Scientist: The target is a DUF3077 domain-containing protein from Pseudomonas: MSNQPPKDPNPDNVSIGSATFGEGATGSSTHRLFRVVPGHQYDYLLEQANVLMSCVYKLTREASLEPDDTLIVAAHYLSGMAKALIEDIAMAQMIAPLETQ

The starting binder is a nanobody: QVQLQESGGGLVQAGGSLRLSCAASAANFRLYVMGWYRQAPGKERAAAAAANSSGDTYAADSVKGRFTISRDNAKNTVYLQMNSLKPEDTAVYYCAAIPSLNIDGRYWGQGTQVTVSS

Backbone model:
Amino acid sequence: MSNQPPKDPNPDNVSIGSATFGEGATGSSTHRLFRVVPGHQYDYLLEQANVLMSCVYKLTREASLEPDDTLIVAAHYLSGMAKALIEDIAMAQMIAPLETQ
Amino acid sequence: QVQLQESGGGLVQAGGSLRLSCAASAANFRLYVMGWYRQAPGKERAAAAAANSSGDTYAADSVKGRFTISRDNAKNTVYLQMNSLKPEDTAVYYCAAIPSLNIDGRYWGQGTQVTVSS
């Protein structure tokens, strides 16, 4: 009974929902369209950021071979997502209680 | 390597305002998350506010709506505007910087004293 479910991973290693992406109509960094949802594990966030950047890599290479504004717009959105995931982790680490490592 | 120097602390009456500054010596300031911690007498040092270079910010519940963090990436400087100050805001305020993911520790300034009298 006591040993069936493993202990949960350290919950201190989760997104906090501080990072945003997607410029608003004015292009302002203070009125962005999307925000990272809190509560997701760092390992999962890093995995998703890697997938997103793999997509960006392919899109930008294709756009360099055959210019296409749609590919550049897609790469911009996907890179914004990856960037926000990484930035939310960094903010979480800045504000973490000093007794946690 | 980053060196941080705070300024702007002092004595202020309750309800008053102060603006703290932190100058950073860093090769690439935009890669750092910058923050303000504070340590009141007898208390643990804790985060009050933080900002990344993308415009996202954090504020602790105890200071939301009263404290505003901002940064000027061209001047390698981060600011903490403190309004509606209360005696419980009395603390040493430390500038902090974290340069990248999964690196131990934060870089710290030497601190600046803020004292709010009733």

Numbering each chain sequentially, where do they meet?

Colleague: Mostly along the target helix from Lys83 to Ile95. Binder Val33, Tyr58 and Ile98 cover the patch around target Met91 and Met94. In CDR2, Ser54 and Asp56 make polar contacts with target Thr20, Arg32, Lys83 and Glu87, while binder Tyr37 and Arg106 hydrogen-bond to the backbone at the helix end. All structures and effects here are computed, not determined by experiment.

Scientist: What do the binder substitutions N52K, I98E and R106E do?

Colleague: The predicted effect is strongly negative, and no reliable pose emerges. Glutamate probably suits neither the packing against target Met94 nor the backbone carbonyls that binder Arg106 engages.

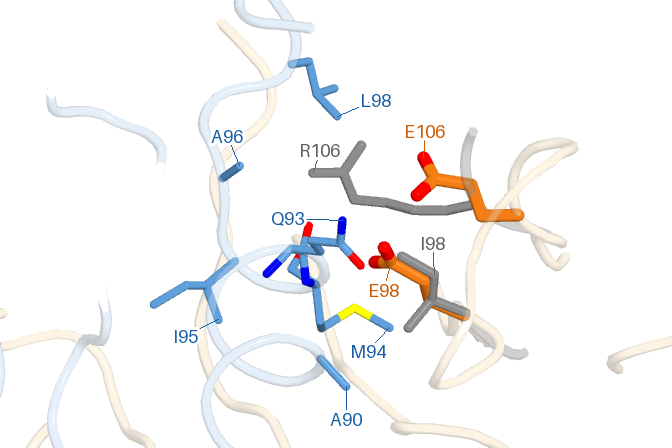
R106E and I98E overlaid on the earlier pose near target Gln93, Met94 and Leu98, with old side chains gray, new ones orange and target residues blue. Here and below, any dashes link polar atoms that lie close in one sampled model; the description keeps to bonds found in a majority of the models.

Scientist: And G35S, N52D, T57V and Y58F?

Colleague: That is far inferior by the score to the incumbent, the best design so far. Binder Phe58 keeps the tyrosine's packing, but Asp52 sits near target Glu87, suggesting charge repulsion.

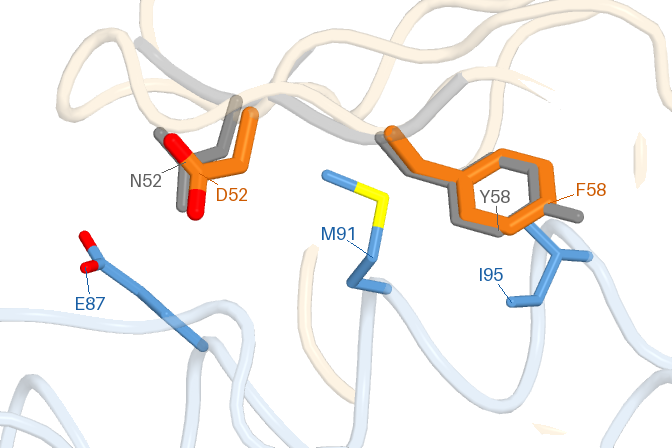
Y58F and N52D with target Glu87, Met91 and Ile95.

Scientist: How about V33T, G35S and I98P?

Colleague: The predicted effect is negative. Binder Ser35 gains a hydrogen bond to the backbone of target Met94, but positions 33 and 98 lose their packing against target Ala90 and Gln93, respectively.

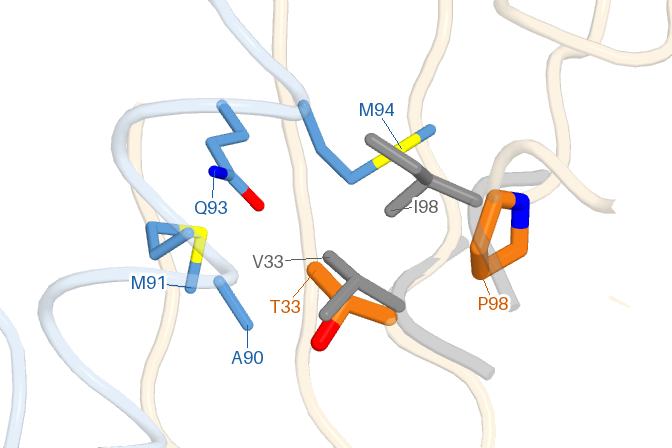
V33T and I98P with target Ala90, Met91, Gln93 and Met94.

Scientist: What comes of S54Q, Y58A and N102L?

Colleague: An inferior design by the score. Without its ring, binder position 58 no longer reaches target Met91, and binder Gln54 lacks serine's hydrogen bond to target Glu87.

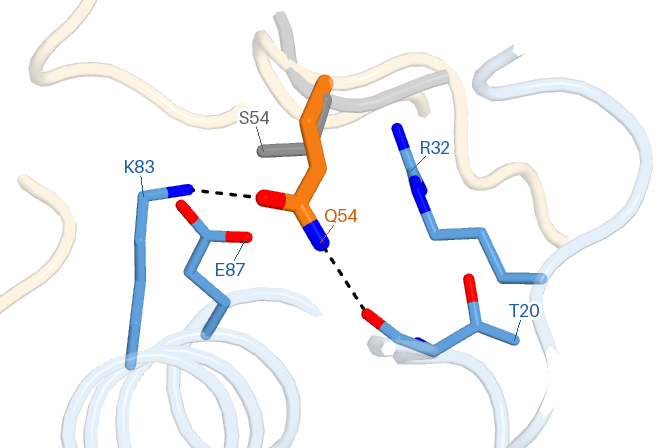
S54Q with target Arg32, Lys83 and Glu87.

Scientist: Take G35D, A50S, D56Q and I98V.

Colleague: They have a large negative predicted effect, with no dependable pose. Neutral glutamine cannot keep binder Asp56's salt bridge to target Arg32, which may contribute.

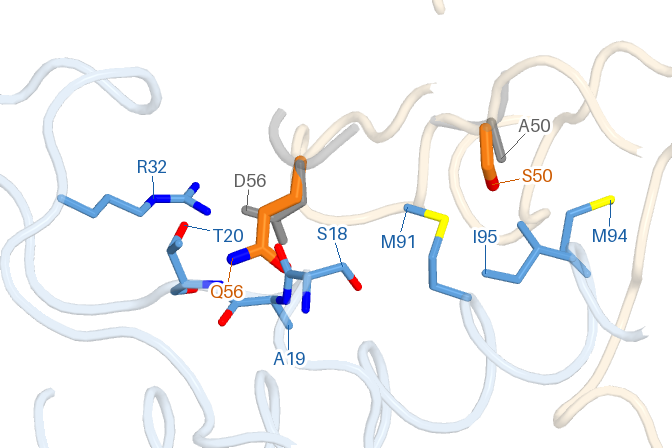
D56Q and A50S overlaid on the earlier pose near target Thr20, Arg32 and Met91.

Scientist: What about S100V, L101F, N102D and I103T in CDR3?

Colleague: The predicted effect is about neutral, so the incumbent stays. Binder position 101 leaves target Ile86 and Ile89 while binder Thr103 picks up target Ala90 and Gln93, so gains and losses may cancel.

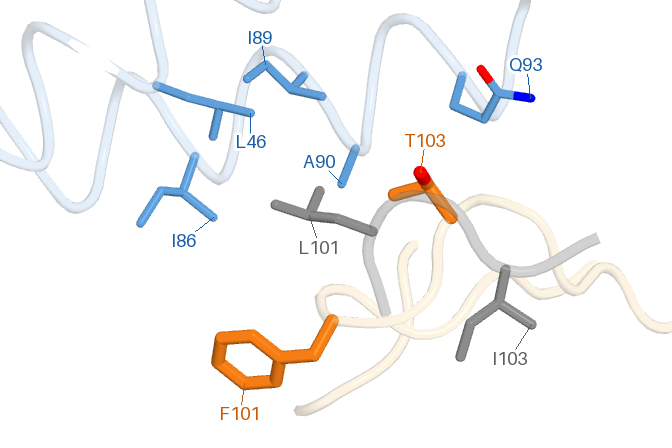
L101F and I103T with target Ile86, Ile89, Ala90 and Gln93.

Scientist: And V33F, A96D and R106V?

Colleague: By the score, that trial is inferior. Binder Phe33 adds contact with target Glu87, but binder Asp96 only grazes target Met94, and valine at 106 loses all of arginine's contacts.

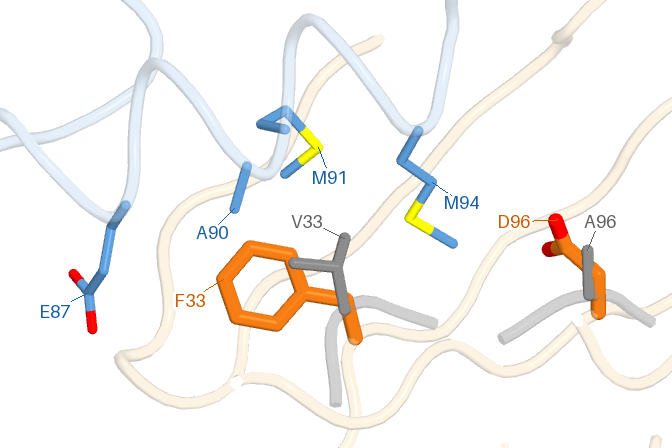
V33F and A96D with target Glu87, Ala90, Met91 and Met94.

Scientist: How do G35W, D56Q and T57F fare?

Colleague: They are far inferior by the score, and the binder's placement is uncertain. The charge facing target Arg32 is removed, and tryptophan may crowd target Met94.

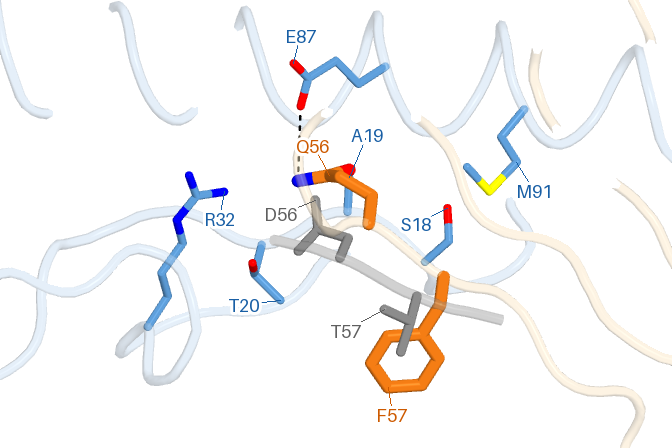
D56Q and T57F with target Ser18, Thr20, Arg32 and Met91.

Scientist: What about N52T, S100E and G105R?

Colleague: The predicted effect is positive, making this the incumbent. Binder Thr52 keeps target Met91 and adds packing against target Glu87, which also gains a hydrogen bond from binder Ser53. Binder Glu100 now rests against target Ala90, despite the like charge of Glu87 nearby. Binder Arg105 makes no lasting contact. No substitution can be credited alone.

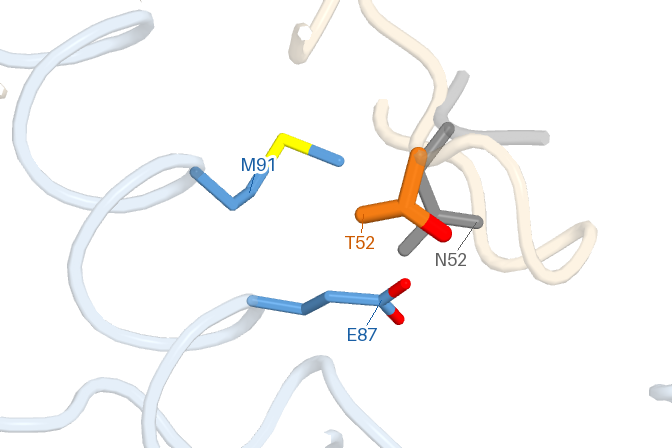
N52T with target Glu87 and Met91.

Scientist: From there, T52F, S53G, E100P and I103V?

Colleague: The result is far inferior by the score and has no trustworthy pose. Phenylalanine may be too bulky between target Glu87 and Met91, and proline could distort CDR3.

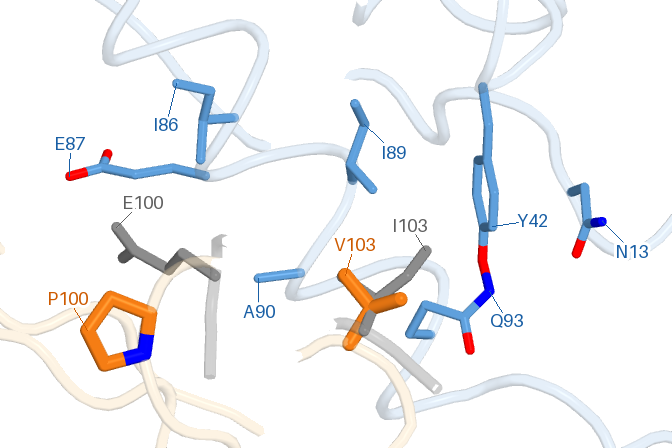
I103V and E100P with target Tyr42, Glu87, Ala90 and Gln93.

Scientist: And V33W, S53Y, S54Y and I103D?

Colleague: Their predicted effect is strongly negative, with the pose unresolved. Large aromatics probably overfill the space beside target Glu87 and Met91, while aspartate puts charge where binder Ile103 meets target Tyr42 and Ile89.

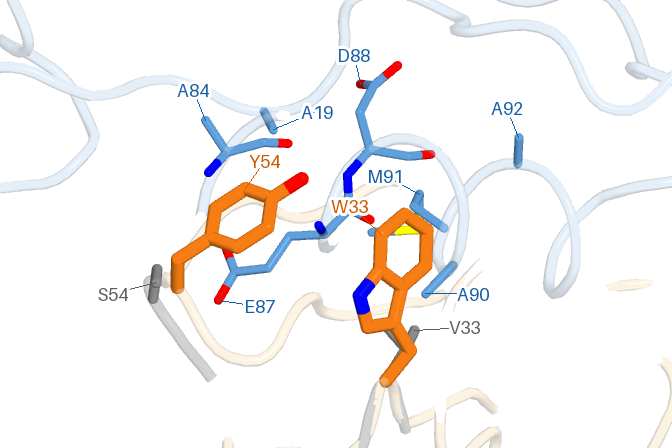
V33W and S54Y overlaid on the earlier pose near target Glu87, Ala90 and Met91.

Scientist: What do A50P, T52R and R106Y give?

Colleague: A design far inferior by the score, which cannot be placed reliably. Proline may disturb the binder strand facing target Met91, and tyrosine may not reproduce arginine's bond to the backbone of target Gln93.

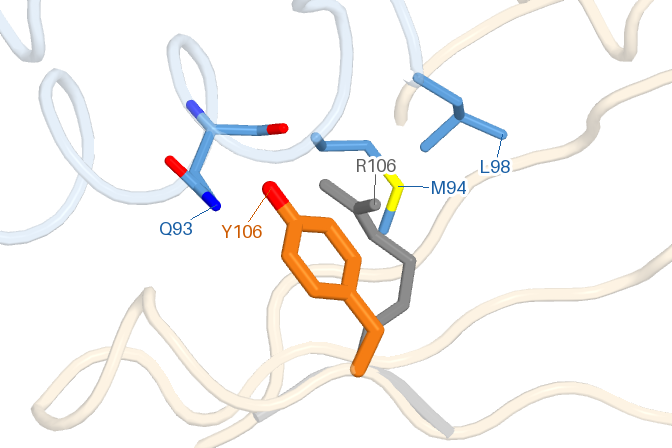
R106Y overlaid on the earlier pose near target Gln93, Met94 and Leu98.

Scientist: How about N28G, S53G, P99H and N102D?

Colleague: That is superior by the score and becomes the incumbent. Binder Gly53 gives up the hydrogen bond to target Glu87, but the backbone of binder Ser54 gains one. Binder Glu100 trades target Ala90 for Ile86 and a salt bridge with Lys83. The other substituted positions have no stable target contact, so the benefit may come indirectly through loop shape.

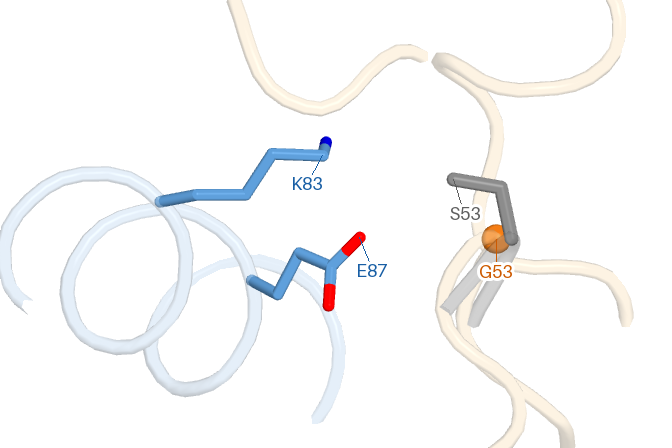
S53G with target Lys83 and Glu87.

Scientist: Then L31V, D56T and R106P?

Colleague: The predicted effect is large and negative. Binder Thr56 retains only target Ser18, losing the hydrogen bonds to Thr20 and the salt bridge to Arg32. Binder Pro106 loses hold of target Gln93 and Leu98.

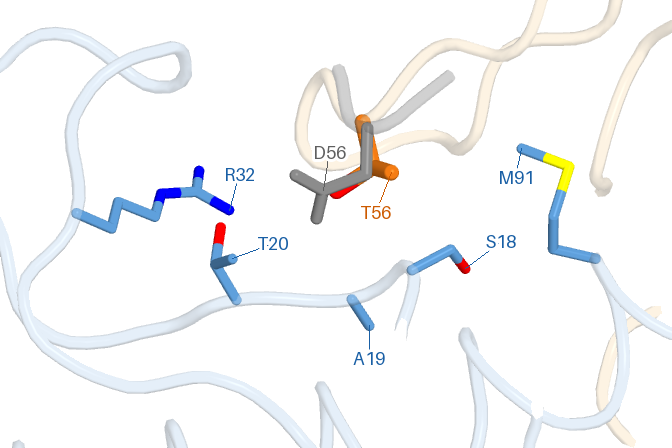
D56T with target Ser18, Ala19, Thr20 and Arg32.

Scientist: Consider S54H, D56G, E100W and R106M.

Colleague: By the score they are far inferior, and no convincing pose appears. Removing the acidic partners of both target Arg32 and Lys83 is a plausible cause.

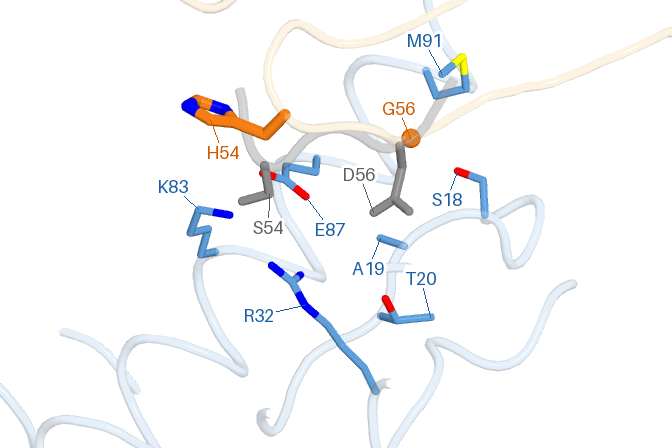
D56G and S54H with target Thr20, Arg32, Lys83 and Glu87.

Scientist: What about V33I, S54P, T57V and L101R?

Colleague: The predicted effect is strongly negative. Binder Ile33 meets the same residues as valine, but Pro54, lacking both hydroxyl and backbone NH, loses the hydrogen bonds to target Glu87. Its bond to target Arg32 also goes, as does binder Glu100's salt bridge.

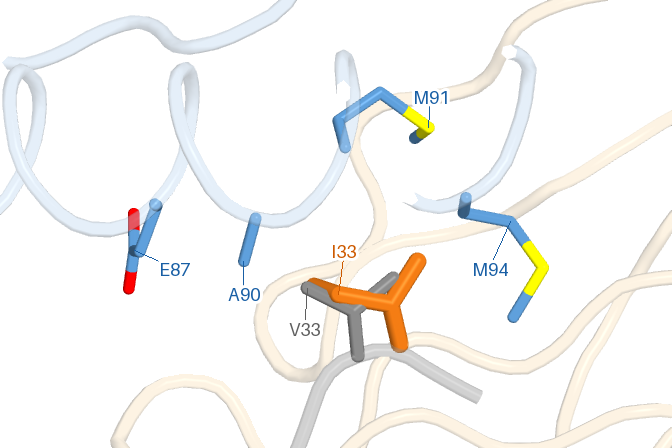
V33I with target Ala90, Met91 and Met94.

Scientist: And D56E, Y58S and L101F?

Colleague: That trial is far inferior by the score, despite new contacts near the target's N-terminus. Binder Glu56 keeps the salt bridge but loses the backbone of target Thr20, suggesting that length matters alongside charge. Binder Ser58 falls short of target Ile95, and the bridge to target Lys83 disappears.

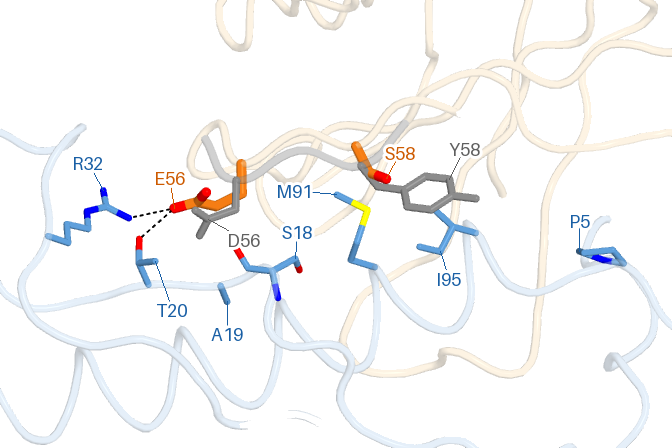
D56E and Y58S with target Thr20, Arg32, Met91 and Ile95.

Scientist: How do A50T, S54N, E100L and R106Y fare?

Colleague: Their predicted effect is strongly negative, leaving the pose in doubt. Leucine cannot form a salt bridge with target Lys83, and asparagine may upset the bonds serine makes with target Glu87.

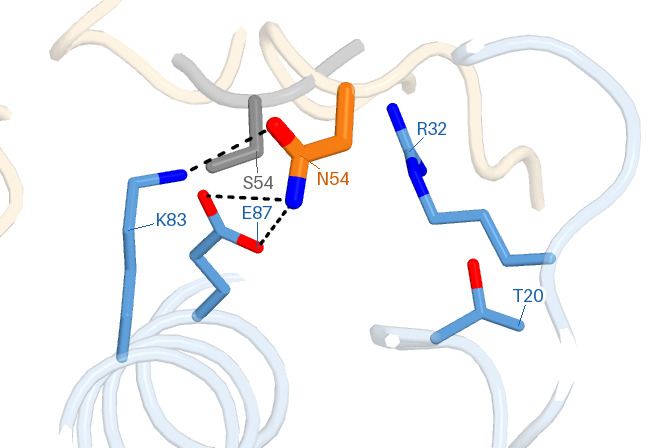
S54N with target Arg32, Lys83 and Glu87.

Scientist: What of G53R, I98A, E100S and I103S?

Colleague: They are far inferior by the score. Binder Ala98 only brushes target Met94, binder Ser100 loses target Lys83 and Ile86, and binder Ser103 loses target Tyr42 and Ala90. New contacts from binder Leu101 apparently do not compensate.

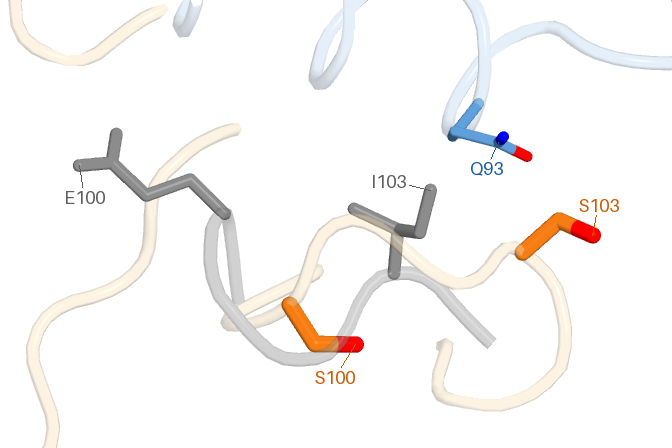
I103S and E100S near target Gln93, with the old binder overlaid on the new pose.

Scientist: Which design is best overall?

Colleague: The incumbent carrying N52T, S100E and G105R, plus N28G, S53G, P99H and N102D. It is far superior to the start by the score, with a confidently predicted interface: QVQLQESGGGLVQAGGSLRLSCAASAAGFRLYVMGWYRQAPGKERAAAAAATGSGDTYAADSVKGRFTISRDNAKNTVYLQMNSLKPEDTAVYYCAAIHELDIDRRYWGQGTQVTVSS

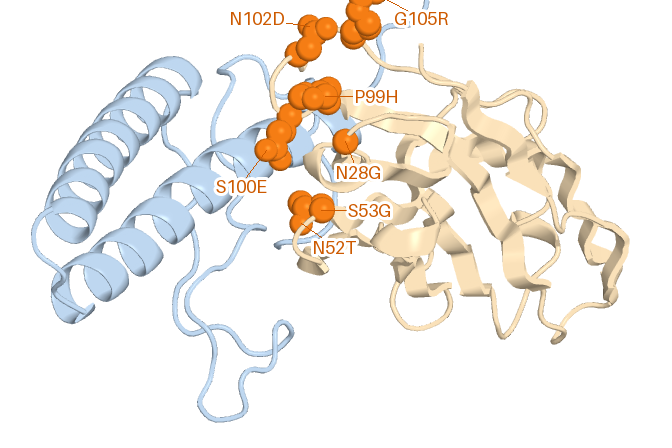
The whole final complex, target pale blue and binder pale orange, with side chains that differ from the start as orange spheres.

Scientist: So what does this target want from a binder?

Colleague: The predictions favor a closely fitted hydrophobic center with polar anchors at either end. Binder Val33, Ala50, Tyr58, Ala96 and Ile98 cover target Met91, Met94 and Ile95, while binder Ile103 reaches target Tyr42. At one end, a short acid at binder 56 engages target Thr20 and Arg32, compact binder Thr52 and Ser54 meet target Glu87, and binder Glu100 pairs with target Lys83. At the other, binder Tyr37 and Arg106 donate hydrogen bonds to the target backbone and join binder Arg45 and Trp108 around target Leu98.

The predictions disfavor replacing binder Ser54, Asp56 or Arg106, trimming Tyr58 or Ile98, enlarging Gly35, and putting bulk or charge at 52. Because the substitutions come in groups, each of these preferences remains an inference.